# A minibinder against a bacterial excisionase-family protein

The target was a bacterial DNA-binding domain protein of the excisionase family.

Target sequence: MSEVLADDVRLLREALAGPDDAVNVTLTLPRDSAQKVLALLGAERTTGAVVVPAKELFTTTEAANLLGLSRGMLMKHVNAGDLAHVMVGTHHRIPARALAEFERARREKRAEAAAALASFSNEVGLVD

Starting binder, a minibinder of 88 residues: MKVIKKALVSVIDEDGDKYTGEVYFYDNDYIGVIADDFVVMVDSNNKPKPNPLNPKVKEAYLTKLSEKELVLKIDGKEYKLFFEEFIQ

Modelled complex:
């Protein structure tokens, strides 16, 4: 486990040594470490930061996993126009920016839904 | 009424489609659920009730609640919600 993380750190450090503003690196993480990275990325989104995965294009399976969706559900969003995509041959590929925009839109819709819950909760409280 | 606990969930519908959601536990019998394709307010009873948050939903109710999962029935469709993380 620690040797896998050491390789991940080395690869990331090597990628960061370059001059580019954006870094593209692919890492394999132990499940526990992946959960911690997910929590970190969630916290950055809460503070308004948007974290884009280092990879530019994702398969539909990869994109679905990143968004917490089944592949079938991801394809429903692609077909409805909710998630931007490009075709590489006959395969759908999901740009990293499309993932970030989908997450931002989902967060906005959830904030609206949370406001509806809060309004109802206040109405019940006023009756009491 | 006040939120006493919030949970992040994965949601699985009857078609096997998976997505995410949030569950809000109130200091009374109410439970609020937000998912990609619905928002409902239910109580801990097993009786169908109209959803006060969305007039297109005629019946929404809780059929199961445990430490690991919550099961909803919304207009005849079953949704299984698995707790991933709790936030106080």
């Amino acid at each position: 486990m620690s040797e896998v993380l050491a390789d991940d750190v080395r690869l990331l450090r090597e990628a960061l040594a370059g001059p580019d503003d954006a870094v593209n690196v692919t890492l394999t993480l132990p499940r526990d470490s992946a959960q911690k990275v997910l929590a970190l990325l969630g916290a950055e989104r809460t503070t308004g930061a948007v974290v884009v995965p280092a990879k530019e294009l994702f398969t539909t399976t990869e994109a679905a996993n990143l968004l917490g969706l089944s592949r079938g559900m991801l394809m429903k969003h692609v077909n409805a126009g909710d998630l931007a995509h490009v075709m590489v041959g006959t395969h759908h590929r999901i740009p990293a920016r499309a993932l970030a925009e989908f997450e931002r839109a989902r967060r906005e819709k959830r904030a609206e839904a949370a406001a509806a819950l809060a309004s109802f909760s206040n109405e019940v409280g006023l009756v009491d | 009424m006040k939120v006493i606990k919030k949970a992040l969930v994965s949601v699985i519908d009857e078609d096997g489609d998976k997505y995410t959601g949030e569950v809000y536990f109130y200091d009374n019998d109410y439970i609020g659920v937000i998912a990609d394709d619905f928002v409902v307010m239910v109580d801990s009873n097993n009786k169908p009730k109209p959803n006060p948050l969305n007039p297109k939903v005629k019946e929404a109710y809780l059929t199961k609640l445990s430490e690991k999962e919550l099961v909803l029935k919304i207009d005849g469709k079953e949704y299984k919600l698995f707790f991933e993380e709790f936030i106080q």

The site had two parts: a helix-loop-helix stretch from Leu67 to Lys76, and a helical stretch from Arg106 to Gly125. All structures and effects on binding described here came from prediction, and none from a laboratory test. Each design was made from and compared with the best one so far, called the parent. Mutations always refer to the binder.

## The binder's second strand and nearby loops

When Y19I was engineered into the starting binder, the target was predicted to find it a looser partner. Tyr19, on the binder's second strand, had rested against the target's Met73. The mutant could not be placed reliably, so no particular contact explained the result.

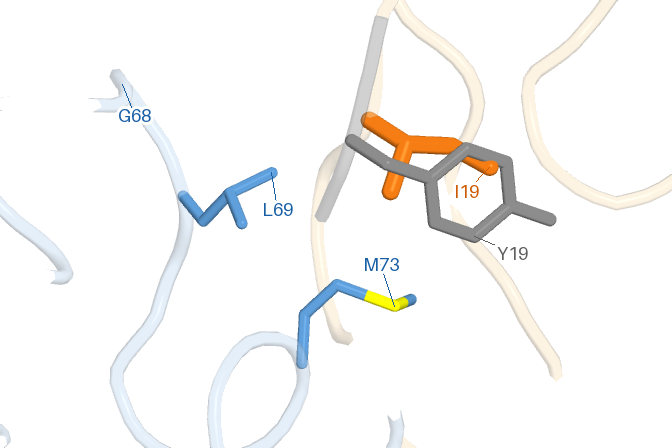
Y19I beside the target's Gly68, Leu69 and Met73, with the old side chain in gray, the new one in orange and target residues in blue. Only one of the repeated predictions is pictured each time, with dashes for its possible hydrogen bonds; the text goes by what most predictions agree on, which may be fewer bonds.

Per the model, Y19S with G21P probably impaired recognition of the target. Ser19 still touched Met73, and Pro21 grazed the target's Arg110 as glycine had. The binder's Asp13 and Asp15 gained salt bridges to Lys76, but its Thr20 lost a hydrogen bond to Arg110. Proline lacks a backbone NH and may have strained the strand, though this design did not separate the two mutations.

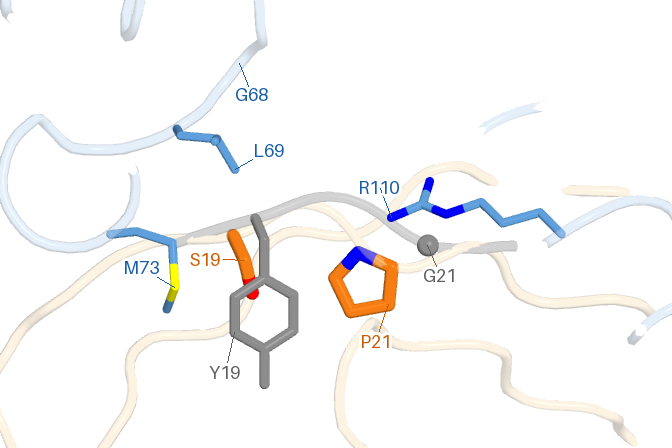
Y19S and G21P with the target's Gly68, Leu69, Met73 and Arg110.

Swapped into the parent, K18Y and K49L boosted predicted binding. Tyr18 kept the backbone hydrogen bonds that lysine had made with the target's Ser70 and added contact with Gly68 and Leu69. In a binder loop, Lys49 had had no lasting partner, whereas Leu49 met the target's Phe120. Both mutations plausibly buried more surface, and neither could be credited alone. This design became the parent.

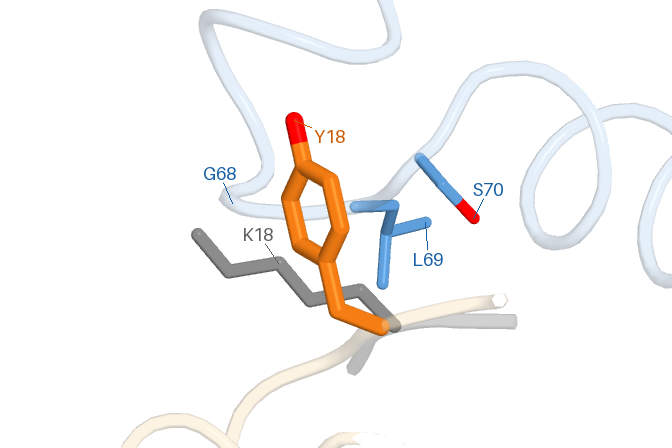
K18Y with the target's Gly68, Leu69 and Ser70.

With E22K and D37V built in, the target was expected to find the binder a far looser partner. Glu22, on the second strand, had lain against the target's Arg110, and Asp37, in a loop, had brushed Met73. The model found no dependable arrangement for the new complex. Removing acids and adding a lysine near an arginine may have caused repulsion, but that remained conjecture.

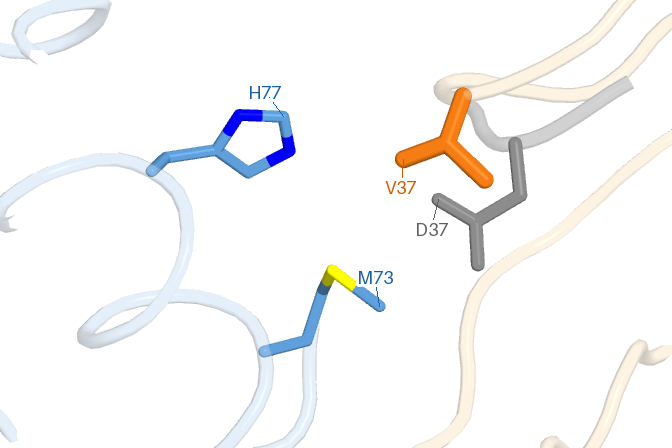
D37V with the target's Met73 and His77.

By the model's account, T20N with N51E probably weakened recognition. Asn20 preserved threonine's hydrogen bonds to the target's Arg110 but gave up its contact with Gly68. Loop residue 51 only skimmed Phe120, before and after. Asp13 and Asp15 again paired with Lys76, while the binder's Tyr18, Glu22 and Tyr24 lost contacts. The new glutamate may have been unwelcome near the target's Glu123.

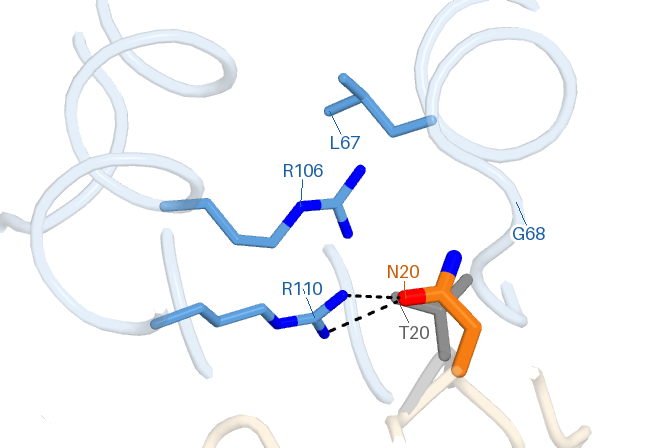
T20N with the target's Leu67, Gly68, Arg106 and Arg110.

Introduced alone into the parent, Y19S strengthened predicted binding. Serine traded tyrosine's contact with Met73 for light touches on the target's Gly68, Leu69 and Met73. The binder's Asp13 and Asp15 formed salt bridges to Lys76, and Asp17 drew against it. A small side chain may have let these acids settle in, although the same bridges had appeared in two losing designs and could not be the whole explanation. The earlier setback with Ser19 might have reflected Pro21 or the different parent. Y19S was carried forward.

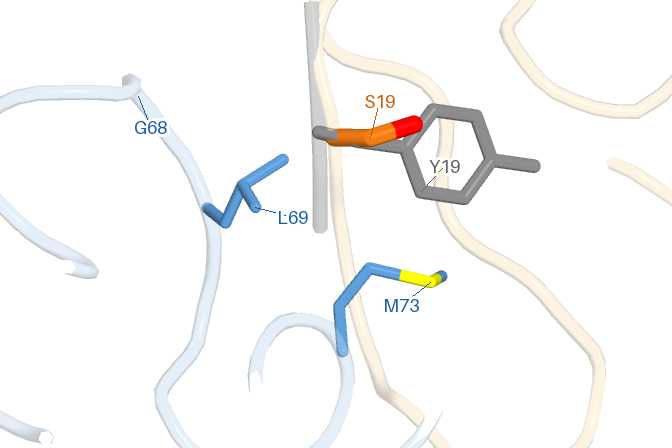
Y19S with the target's Gly68, Leu69 and Met73.

## Around the target's Phe120

Given L49T, the binder was predicted to be an essentially unchanged partner. Leu49 had touched the target's Phe120, and the shorter threonine made no persistent contact. That contact therefore seemed dispensable, which hinted that Tyr18 had mattered more in the earlier pair. The parent kept leucine.

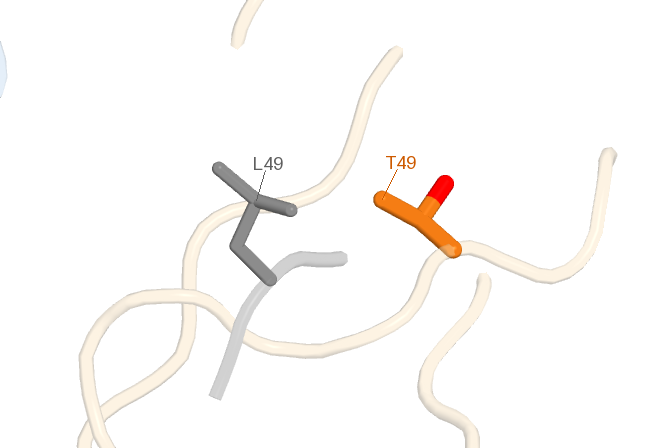
L49T, with the old binder overlaid on the new pose and no target residue near enough to draw.

According to the model, T20N with N51R probably enhanced recognition. Asn20 again held the target's Arg110 and let go of Gly68. Asn51 had lacked a steady partner, but Arg51 lay against Phe120 and formed a salt bridge with Glu123. The binder's Asp36 also gained a bridge to Arg106. Arginine suits such a spot, with a long stem for the ring and a charged tip for the acid. The contrast with Glu51 pointed to charge at this position, though the parents differed and neither mutation was tested alone. Both passed into the new parent.

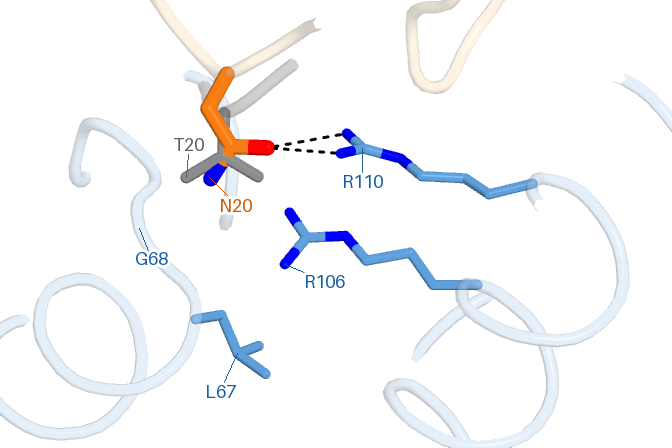
T20N with the target's Leu67, Gly68, Arg106 and Arg110.

Placed in this parent, P52Y impaired computed binding. Loop residue Pro52 had only grazed the target's Phe120, and tyrosine engaged it more fully. However, the binder's Tyr30 and Met41 lost Phe120, and Val39 lost Leu117. The added ring apparently displaced its neighbors, or the loop missed proline's stiffness.

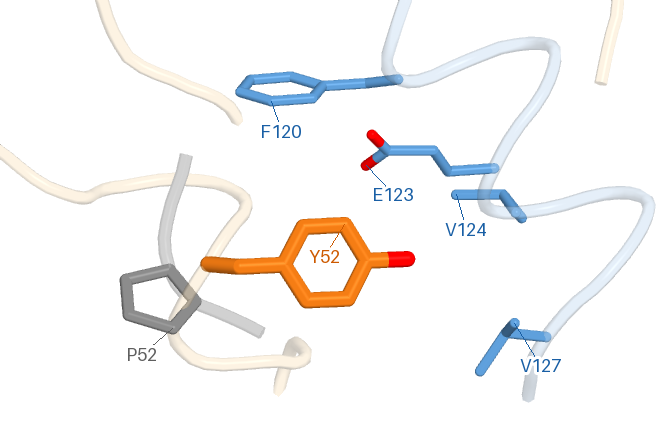
P52Y with the target's Phe120, Glu123, Val124 and Val127.

Once M1Y and V40L were installed, the model made the binder a looser partner. Met1 had nestled against the target's Phe120, Ser121 and Val124, with backbone hydrogen bonds to Ser121. Tyr1 instead touched Ser121 and Gly125 and bonded to Asn122. Residue 40, on the fourth strand, remained marginal to Leu117. Farther away, the binder's Asp15 lost Lys76. Flexible methionine may have fitted the helix better, though Leu40 could have contributed.

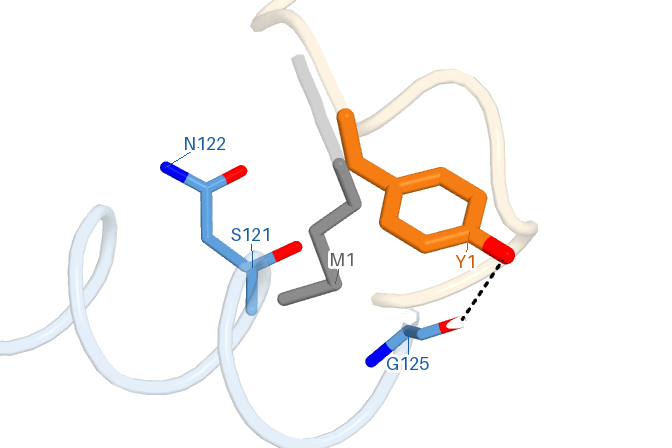
M1Y with the target's Ser121, Asn122 and Gly125, the old binder overlaid on the new pose.

## Across both parts of the site

Per the model, Y18F probably left recognition intact. Phenylalanine kept the contacts with the target's Leu69 and Ser70, including the backbone hydrogen bonds, so the hydroxyl appeared unnecessary. The parent retained tyrosine.

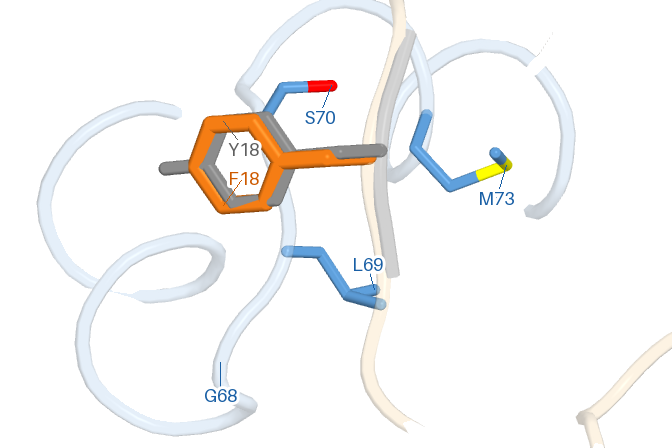
Y18F with the target's Gly68, Leu69, Ser70 and Met73.

Swapped into the parent, D17N and D36A sharply reduced predicted binding. Asp17, on the second strand, had made a hydrogen bond to the target's Ser70 and a salt bridge to Lys76. Asn17 made neither, though it still touched Gly72 and Met73. Loop residue Asp36 had bridged to Arg106 and Arg110, whereas alanine hardly reached Arg110. The binder's Asp15 also lost Lys76. Charge pairing thus lapsed in both parts of the site, a likely cause that could not be divided between the mutations.

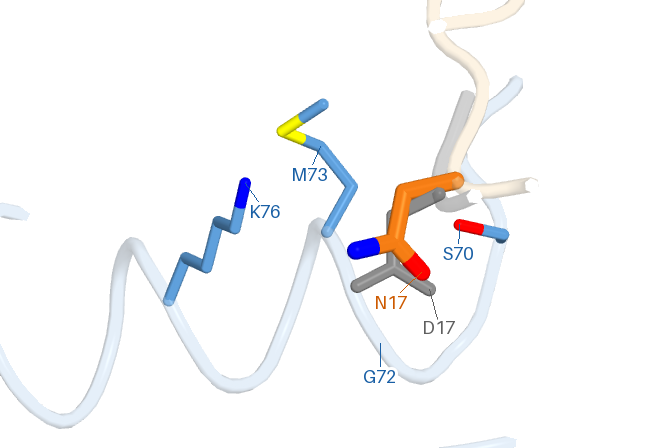
D17N with the target's Ser70, Gly72, Met73 and Lys76.

With L49N and R51L engineered in, the target was predicted to hold the binder more loosely. Asn49 lost the target's Phe120, while Leu51 kept that contact but could not pair with Glu123. Since threonine had been tolerated at 49, the missing salt bridge was the likelier cause, although it was not isolated.

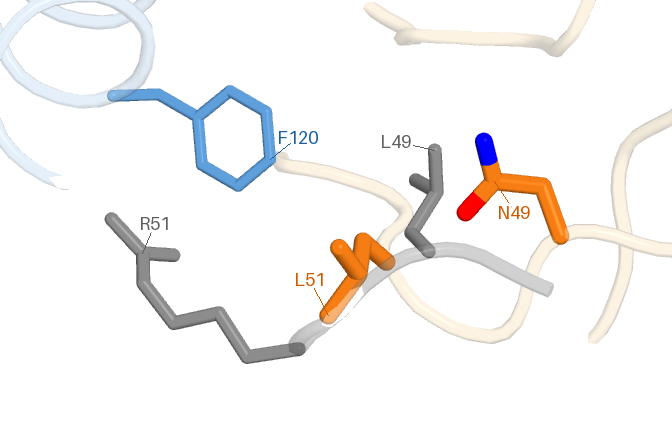
R51L and L49N with the target's Phe120, the old binder overlaid on the new pose.

In the model, Y18W with R51K probably left recognition much as it was. Trp18 maintained the contacts with the target's Leu69 and Ser70 and also reached Gly68. Lys51 reproduced arginine's contact with Phe120 and its bridge to Glu123. Each mutation conserved the chemistry of its position, and the parent stayed in place.

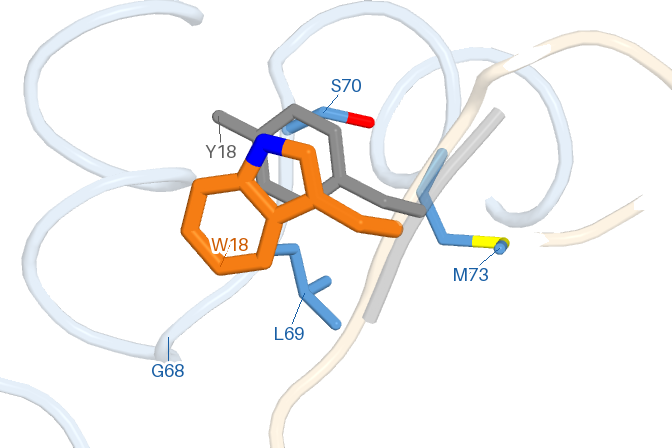
Y18W with the target's Gly68, Leu69, Ser70 and Met73.

Brought into the parent, D13W and Y26V lowered computed binding. On the first strand, Trp13 exchanged a salt bridge to the target's Lys76 for contact with Met73. On the second, Val26 lost tyrosine's faint contacts with Leu117 and Ser121. The binder's Met1 also lost Phe120 and its hydrogen bonds to Ser121. The new nonpolar contact seemingly did not repay these losses.

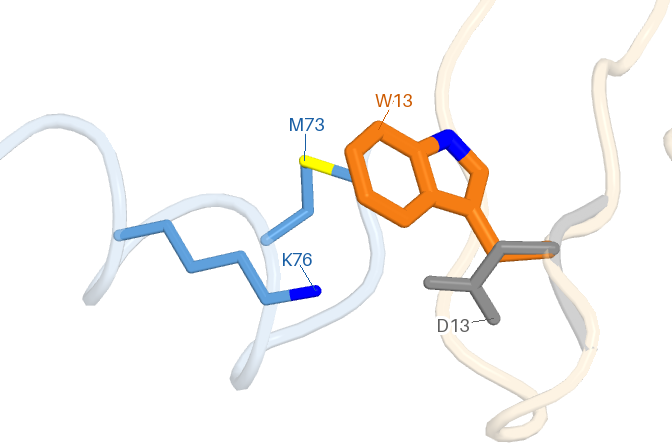
D13W with the target's Met73 and Lys76, the old binder overlaid on the new pose.

When N20H and M41Y were introduced, the target was expected to find the binder a much looser partner. His20 bonded to the backbone of the target's Gly68 but kept only the backbone hydrogen bond to Arg110. On the fourth strand, Tyr41 retained methionine's contact with Phe120 and bonded to the backbone of Leu117. Meanwhile, the binder's Ile34 lost Arg110, Asp36 lost its bridge to Arg106, and Leu53 lost Leu117. Either bulky ring may have pushed its neighbors off the helix.

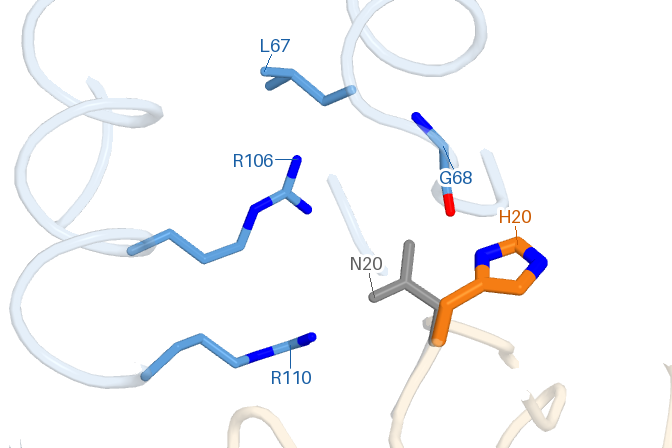
N20H with the target's Leu67, Gly68, Arg106 and Arg110.

## The interface as a whole

The best design carried K18Y, Y19S, T20N, K49L and N51R. It was predicted to bind far better than the starting binder, and its interface was modelled with confidence.

Final sequence: MKVIKKALVSVIDEDGDYSNGEVYFYDNDYIGVIADDFVVMVDSNNKPLPRPLNPKVKEAYLTKLSEKELVLKIDGKEYKLFFEEFIQ

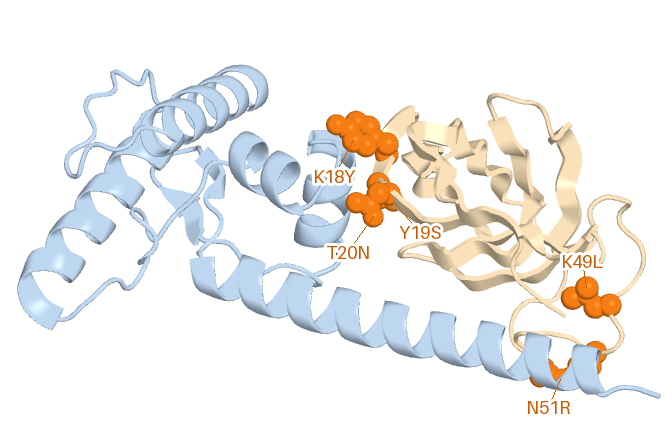
The whole final complex, with the target in pale blue, the binder in pale orange and side chains that differ from the start as orange spheres.

The predictions favored a binder that met the target's charges on either side of a nonpolar patch. Acids at binder positions 13, 15 and 17 faced Lys76, Asp36 faced Arg106 and Arg110, and arginine or lysine at 51 faced Glu123. Along the second strand, they favored an aromatic residue at 18 with its backbone bonded to Ser70, serine at 19, and a compact hydrogen-bonding residue at 20 for Arg110.

The patch formed by the target's Ala113, Leu117, Phe120 and Val124 was covered by the binder's Met1, Tyr24, Tyr30, Ile34, Val39, Met41 and Leu53, while position 49 appeared forgiving. The predictions disfavored removing the binder's acids, losing the positive charge at 51, placing proline at 21, and adding rings at 1, 20, 41 or 52, although most of these were seen only in paired mutations. A new contact tended not to help when established ones gave way for it.